The target is elongation factor Tu from Capnocytophaga, a protein that delivers aminoacyl-tRNA to the ribosome; the sequence here may be just one domain of it. Its site is a patch of strands and loops, which a 90-residue minibinder meets with helices 1 and 3.

Target: MRINANLFLYKEGRKTPFSNGYRPLFSINGKNYSGEIHLKDRNYLSPGEKSIVKIVFFHDYLELQVGEILYFSEDTRIILGEIEVLEID

Starting binder: MSELDRAIADLINFAAETRQSVEEAEEVTREAYERLARAARRIQRRIEELRRRVPPGDEEALHLLLHAQWKMEDALKEAKRKLEAAEREQ

Backbone model:
């Protein structure tokens, strides 16, 4: 399942930038799903930055709505940032 | 939180920290790479052990184990890339 989203990486979310193909866990309806983040006009995104991104989820049938806020993490424990769903393909 | 859920979460945390550590490393020595490769094999065995304990129909647990496996594979790939770069400099 593919979406366009406005991603915000919290200043204290990561120590280093992430690059194209970063695959954290997204919390959706109380469960965690891998989503691969594709950056558009940049090679990396640094802590504290925002960008419009494409996200490709491993699963095909997720219950998402435009405008929904999802949180992402590396380890299901510490929230690294958030996304706002802009478009569902 | 069940014992299985905690074990899976700890595994994911280890895999994430491992990936981050490799990403932050300026250089990777042959010895460090070999230590990582041994750790990756140990983690793979642990994934397989935990997978056998996952109840039928618990798709999230299976996915989380796959996610941890991907993180370790990515860590090993990045470590290999850095090792090869370091050896070219010498």
């Amino acid at each position: 399942m593919r979406i366009n989203a406005n991603l915000f990486l919290y200043k204290e979310g990561r120590k280093t930038p992430f690059s194209n193909g970063y695959r954290p866990l997204f919390s959706i309806n109380g469960k965690n799903y891998s989503g691969e983040i594709h950056l558009k006009d940049r090679n990396y995104l640094s802590p504290g930055e925002k960008s419009i991104v494409k996200i490709v989820f491993f699963h095909d049938y997720l219950e998402l709505q435009v405008g929904e806020i999802l949180y992402f993490s590396e380890d299901t424990r510490i929230i690294l940032g958030e996304i706002e769903v802009l478009e569902i393909d | 939180m069940s014992e299985l859920d905690r074990a899976i979460a700890d595994l994911i945390n280890f895999a994430a920290e491992t990936r981050q550590s490799v990403e932050e490393a300026e250089e990777v020595t042959r010895e460090a790479y070999e230590r990582l490769a041994r750790a990756a094999r140990r983690i793979q065995r642990r994934i397989e052990e935990l997978r056998r304990r996952v109840p039928p129909g618990d798709e999230e647990a299976l996915h989380l184990l796959l996610h941890a496996q991907w993180k370790m594979e990515d860590a090993l790939k990045e470590a290999k890339r850095k090792l090869e770069a370091a050896e070219r400099e010498q």

Every structure and binding effect here is computed, not measured in a laboratory. Each step mutates the reference, the best design so far, and is judged against it.

Problem 1. How would you describe the predicted impact of Asp10Leu, Leu64Phe and Asp74Ser on binding?

Solution. Strongly negative, most likely. In the starting binder, Asp10 and Asp74 form salt bridges with target Arg77 and Arg23, while Leu64 rests against target Leu25. The variant removes both charges, enlarges the leucine and has no reliable placement. We cannot single out one mutation.

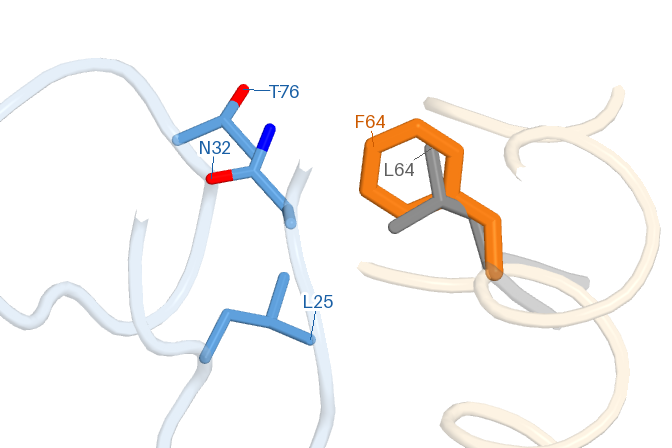
Leu64Phe near target Leu25, Asn32 and Thr76, with the old side chain gray, the new one orange and the target's residues blue. Each close-up shows one of several predicted models, with close polar atoms joined by dashes; a bond that most other predictions lack is treated as absent in the text.

Problem 2. Which direction does predicted affinity move with Glu60Arg, His67Tyr and Trp70Gly?

Solution. Sharply downward, and the model cannot settle on a complex. Binder Glu60 lies against target Lys31 and hydrogen-bonds to Asn32, so arginine may bring repulsion. Binder His67 loses the ring that bonds to target Ser34, and glycine strips away the bulk covering target Arg23 and Phe58. Any of these could matter.

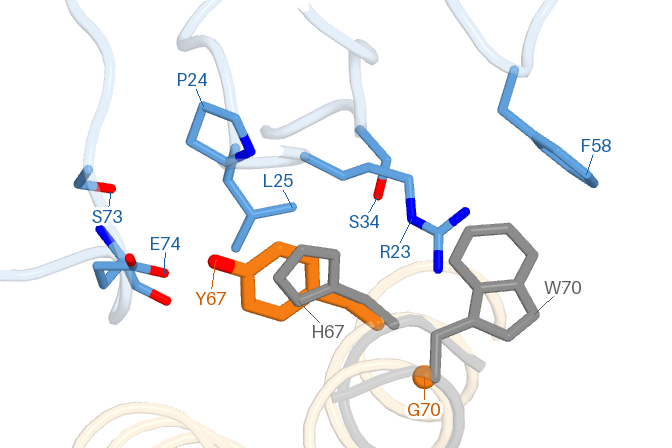
His67Tyr and Trp70Gly, laid onto the earlier pose, near target Arg23, Ser34 and Phe58.

Problem 3. Is modelled binding enhanced by Ile12Asp, Glu60Asp and Leu66Ile?

Solution. No, greatly diminished, with no dependable pose. Binder Ile12 touches target Asp75, so an aspartate there could set acid against acid. The other mutations shorten the side chain beside target Lys31 and reshape the one against target Phe58, and their shares are unknown.

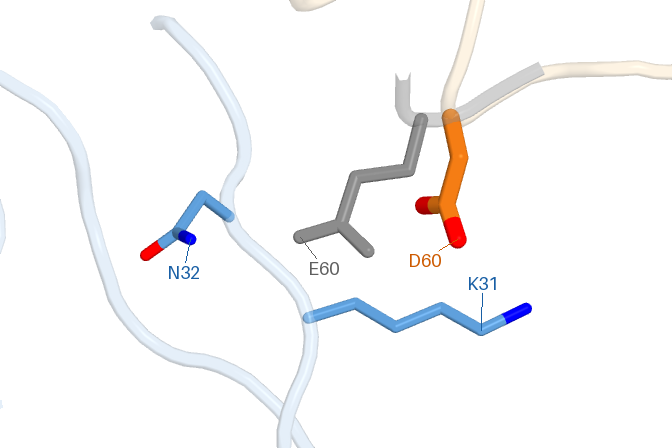
Glu60Asp near target Lys31 and Asn32.

Problem 4. Evaluate the effect of Leu64Trp on predicted affinity.

Solution. Affinity decreases steeply. This mutation alone leaves the binder without a convincing placement. Leucine fits against target Leu25, and the much larger indole probably finds too little room.

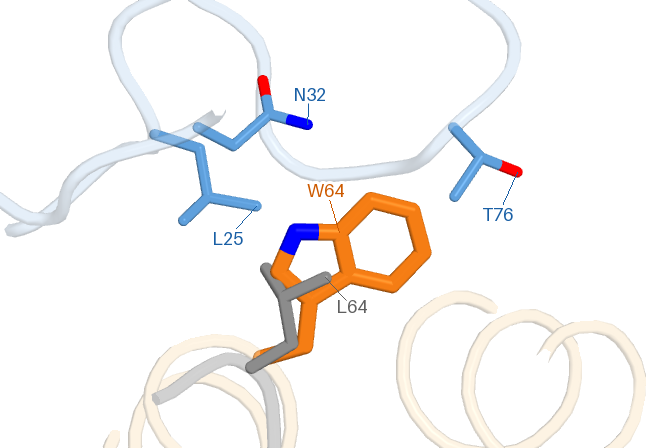
Leu64Trp near target Leu25, Asn32 and Thr76.

Problem 5. What impact would you expect Asp10Lys to have on binding?

Solution. Negligible, most likely, so the reference stays. The salt bridge to target Arg77 disappears, and the lysine finds no lasting partner. Since even a charge reversal is tolerated, that bridge appears dispensable.

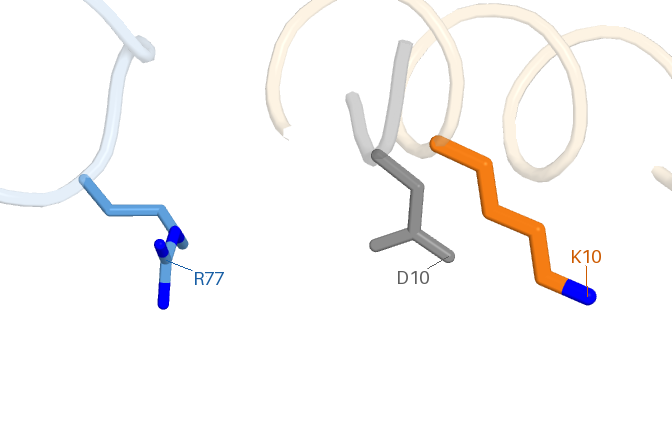
Asp10Lys near target Arg77.

Problem 6. Which way does computed affinity move with His67Val?

Solution. Upward, and this variant becomes the reference. Valine keeps the contact with target Leu25 but gives up Pro24 and the hydrogen bond to Ser34. Elsewhere, binder Arg19 and Lys71 gain bonds to target Glu74, although Arg19 also nears the like-charged target Arg14. The benefit may come from this resettling.

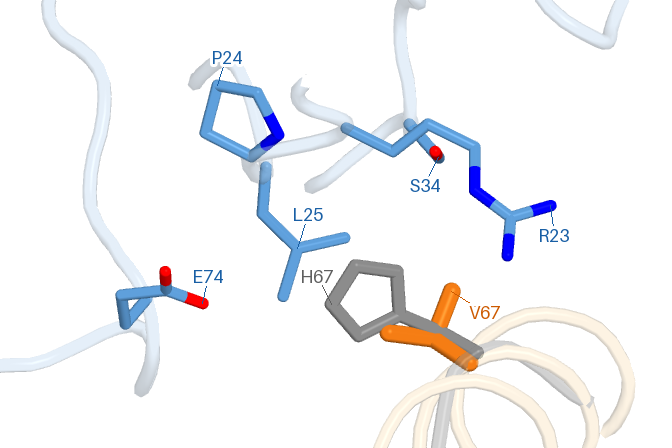
His67Val near target Pro24, Leu25, Ser34 and Glu74.

Problem 7. Does Glu23Asp enhance predicted binding?

Solution. No, it diminishes it. Binder Glu23 forms a salt bridge with target Arg14 and a hydrogen bond with Thr16, whereas aspartate holds neither steadily. Binder Arg19 also loses its bridge to target Glu74. The charge is unchanged, so the shorter reach is the likely cause.

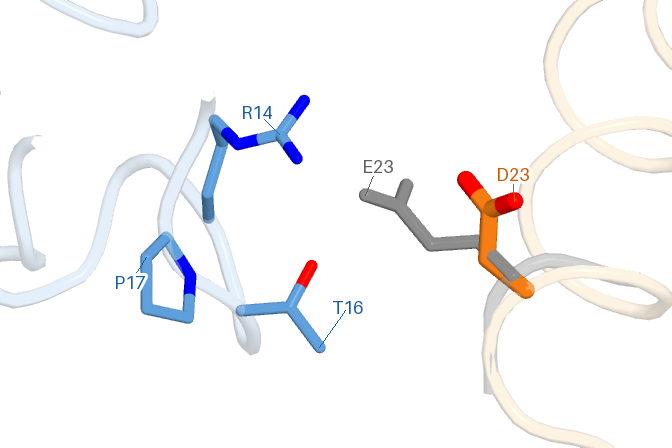
Glu23Asp near target Arg14 and Thr16.

Problem 8. Evaluate the combined effect of Glu60Asp, Val67His and Lys71Gln on modelled affinity.

Solution. Affinity increases, and all three carry forward. Binder Asp60 trades hydrogen bonds to target Asn32 for a salt bridge with Lys31, and the restored His67 bonds to target Ser34 again. Gln71 abandons the lysine's bonds to target Glu74 and only grazes Arg23, while binder Gln20 picks up target Glu74. The credit belongs to the set, which shows that a mutation from a losing combination, Glu60Asp, can suit another context.

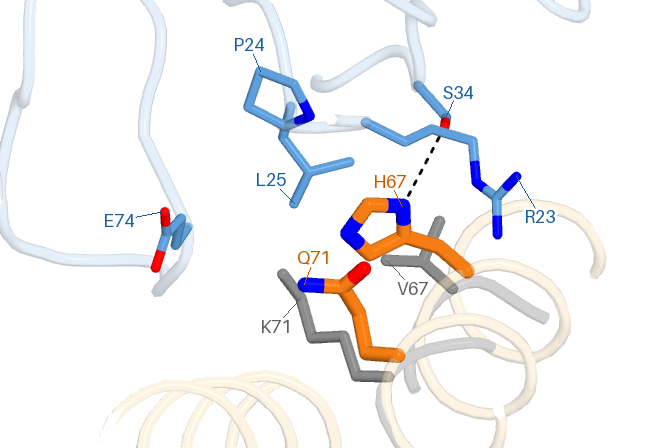
Val67His and Lys71Gln near target Arg23, Leu25, Ser34 and Glu74.

Problem 9. How would you describe the predicted impact of Trp70Leu?

Solution. Positive, most likely, making this the new reference. Leucine touches target Arg23 and Phe58 just as tryptophan does. Around it, binder Ile12 moves from target Asp75 to Leu25, and binder Asp60 gains a hydrogen bond to target His59, though a few other contacts lapse. A compact hydrophobic side chain may let the helices seat better.

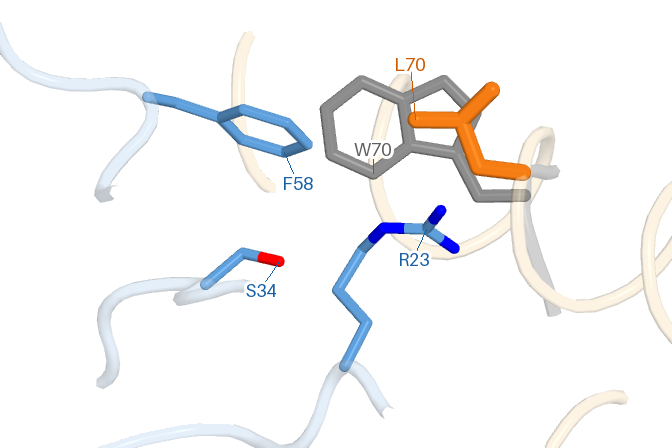
Trp70Leu near target Arg23, Ser34 and Phe58.

Problem 10. Where does predicted affinity go with Asn13Asp, Glu23Asp and Asp60Glu?

Solution. Far downward. In the reference, binder Asn13 hydrogen-bonds to the backbone and side chain of target Thr76. Aspartate instead pairs with target Arg77 but sits near the negative Asp75. Binder Asp23 keeps the bridge to target Arg14 this time, while Glu60 loses the bonds to target Lys31 and His59 and returns to Asn32. The new salt bridge apparently cannot offset the losses.

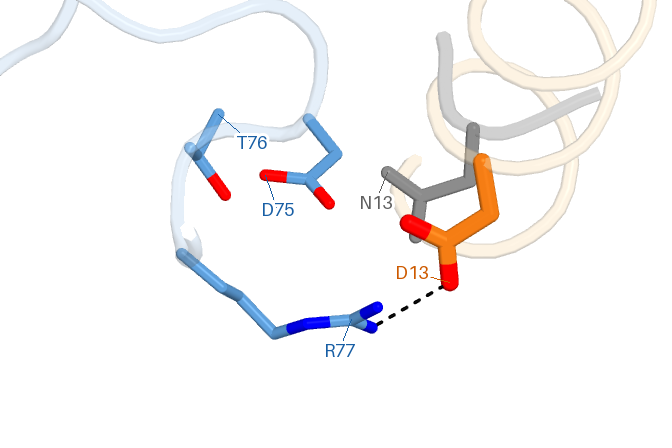
Asn13Asp near target Asp75, Thr76 and Arg77.

Problem 11. Is computed binding enhanced by His63Tyr, Leu64Tyr and Leu66Thr?

Solution. No, severely diminished, and no trustworthy complex emerges. Binder His63 and Leu66 both lean on target Phe58, His63 also bonds to target His59, and Leu64 now touches target Asn32. Two tyrosines may crowd this stretch while threonine offers less hydrophobic surface, but the effects cannot be separated.

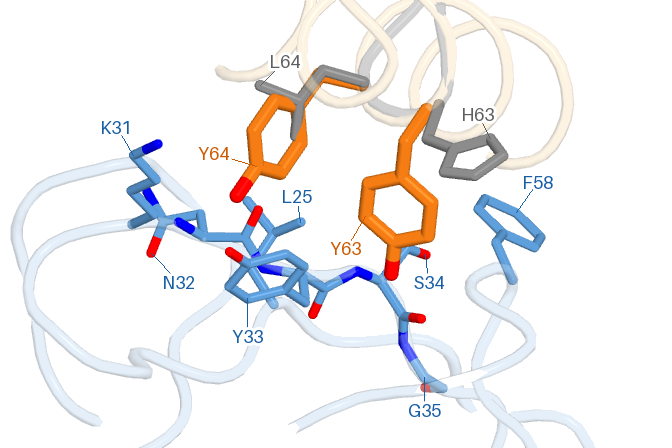
Leu64Tyr and His63Tyr, laid onto the earlier pose, near target Leu25, Asn32 and Phe58.

Problem 12. Evaluate the effect of Asn13Asp, His63Gln and Leu70Phe on expected affinity.

Solution. Affinity decreases greatly. Binder Asp13 again swaps target Thr76 for Arg77. Gln63 leaves target His59 to touch Tyr33 and bond to the backbone of Ser34 and Phe58, while Phe70 adds a contact with target Ser34. Binder Ile12 slips off target Leu25 and Thr76, as in step 10, which casts suspicion on the shared Asn13Asp without isolating it.

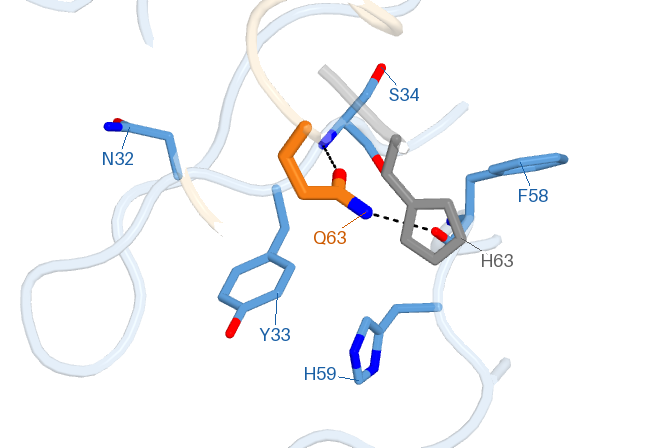
His63Gln near target Tyr33, Ser34, Phe58 and His59.

Problem 13. What is the predicted impact of Ala16Ser, Leu64Lys and Leu70Phe?

Solution. Strongly negative, most likely. Binder Ala16 nestles against target Glu74 and Asp75, whereas serine just brushes Glu74. Lys64 and Phe70 keep their predecessors' partners, yet the binder shifts and its Ile12 again leaves target Leu25 and Thr76. The contacts do not reveal which mutation drives the shift.

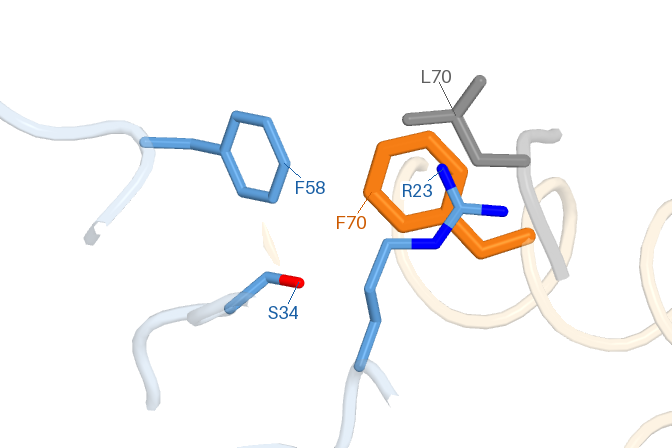
Leu70Phe near target Arg23, Ser34 and Phe58.

Problem 14. Which direction does modelled affinity move with Ile12Ala?

Solution. Steeply downward, with no secure placement left. Alanine is probably too small to span target Leu25 and Thr76 as isoleucine does, suggesting that this side chain anchors helix 1.

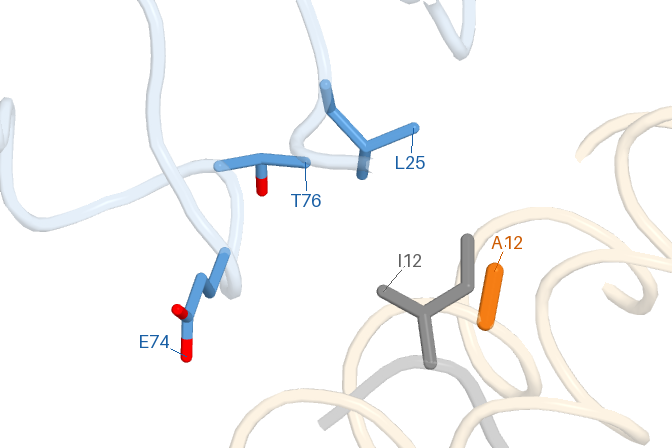
Ile12Ala near target Leu25, Glu74 and Thr76.

Problem 15. Is predicted binding enhanced by Leu70Asn?

Solution. No, much diminished. Asparagine still touches target Arg23 but loses Phe58, and binder Ile12 and Asn13 both let go of target Thr76. It is close to leucine in size, so nonpolar character seems to be what the aromatic ring needs.

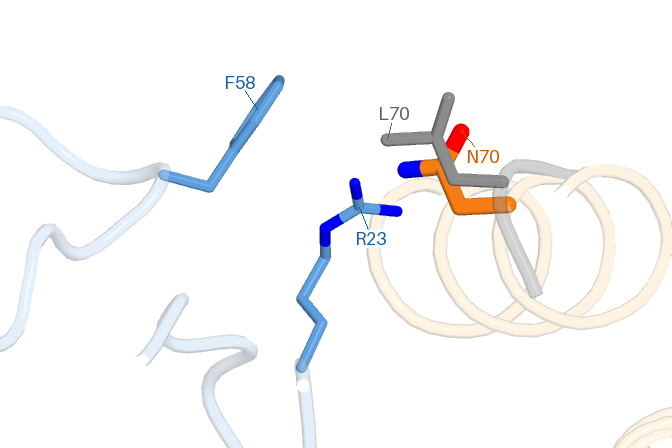
Leu70Asn near target Arg23 and Phe58.

Problem 16. Evaluate the effect of Glu23Met, Gln71Asn and Asp74Asn on computed affinity.

Solution. Affinity decreases drastically, and the pose becomes uncertain. Neutralizing binder Glu23 and Asp74 removes the salt bridges to target Arg14 and Arg23. Binder Gln71, which in the reference hydrogen-bonds to target Arg23, is also shortened. These losses plausibly add up.

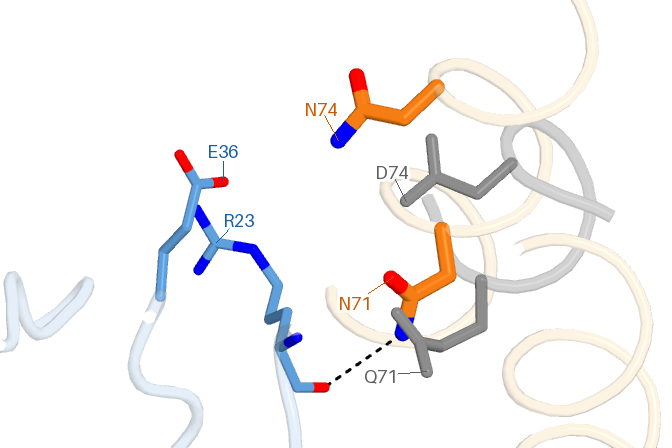
Gln71Asn and Asp74Asn near target Arg23 and Glu36.

The best design comes from step 9 and differs from the start by Glu60Asp, Trp70Leu and Lys71Gln. It is predicted to bind far better, with a confidently modelled interface.

Final binder: MSELDRAIADLINFAAETRQSVEEAEEVTREAYERLARAARRIQRRIEELRRRVPPGDEDALHLLLHAQLQMEDALKEAKRKLEAAEREQ

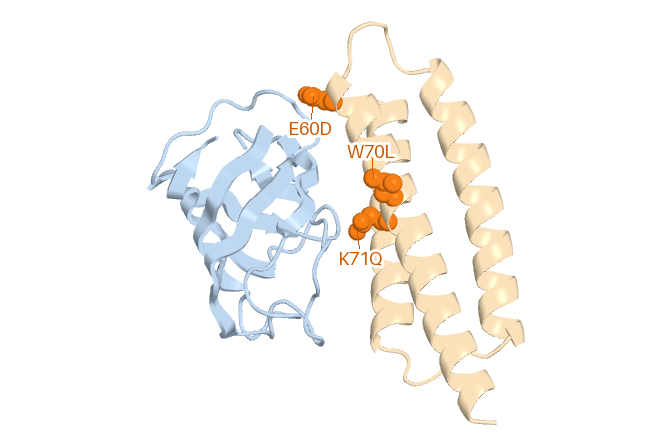
The final complex, with the target pale blue, the binder pale orange and the side chains that differ from the start as orange spheres.

What, then, does this target want? The predictions favor mid-sized hydrophobic side chains on the binder: Ile12 against target Leu25 and Thr76, Leu70 against target Arg23 and Phe58, and Leu64 beside target Asn32. They also favor an acid long enough to reach target Arg14, binder Glu23.

Less certainly, since the evidence comes from combined mutations, they favor Asn13 facing target Thr76, Asp60 facing Lys31, His63 and Leu66 on Phe58, and Gln71 and Asp74 around Arg23. Binder position 67 accepts histidine or valine depending on context, and position 10 tolerates either charge. The predictions argue against shrinking binder position 12, shortening 23, putting a bulky ring at 64, or making 70 polar.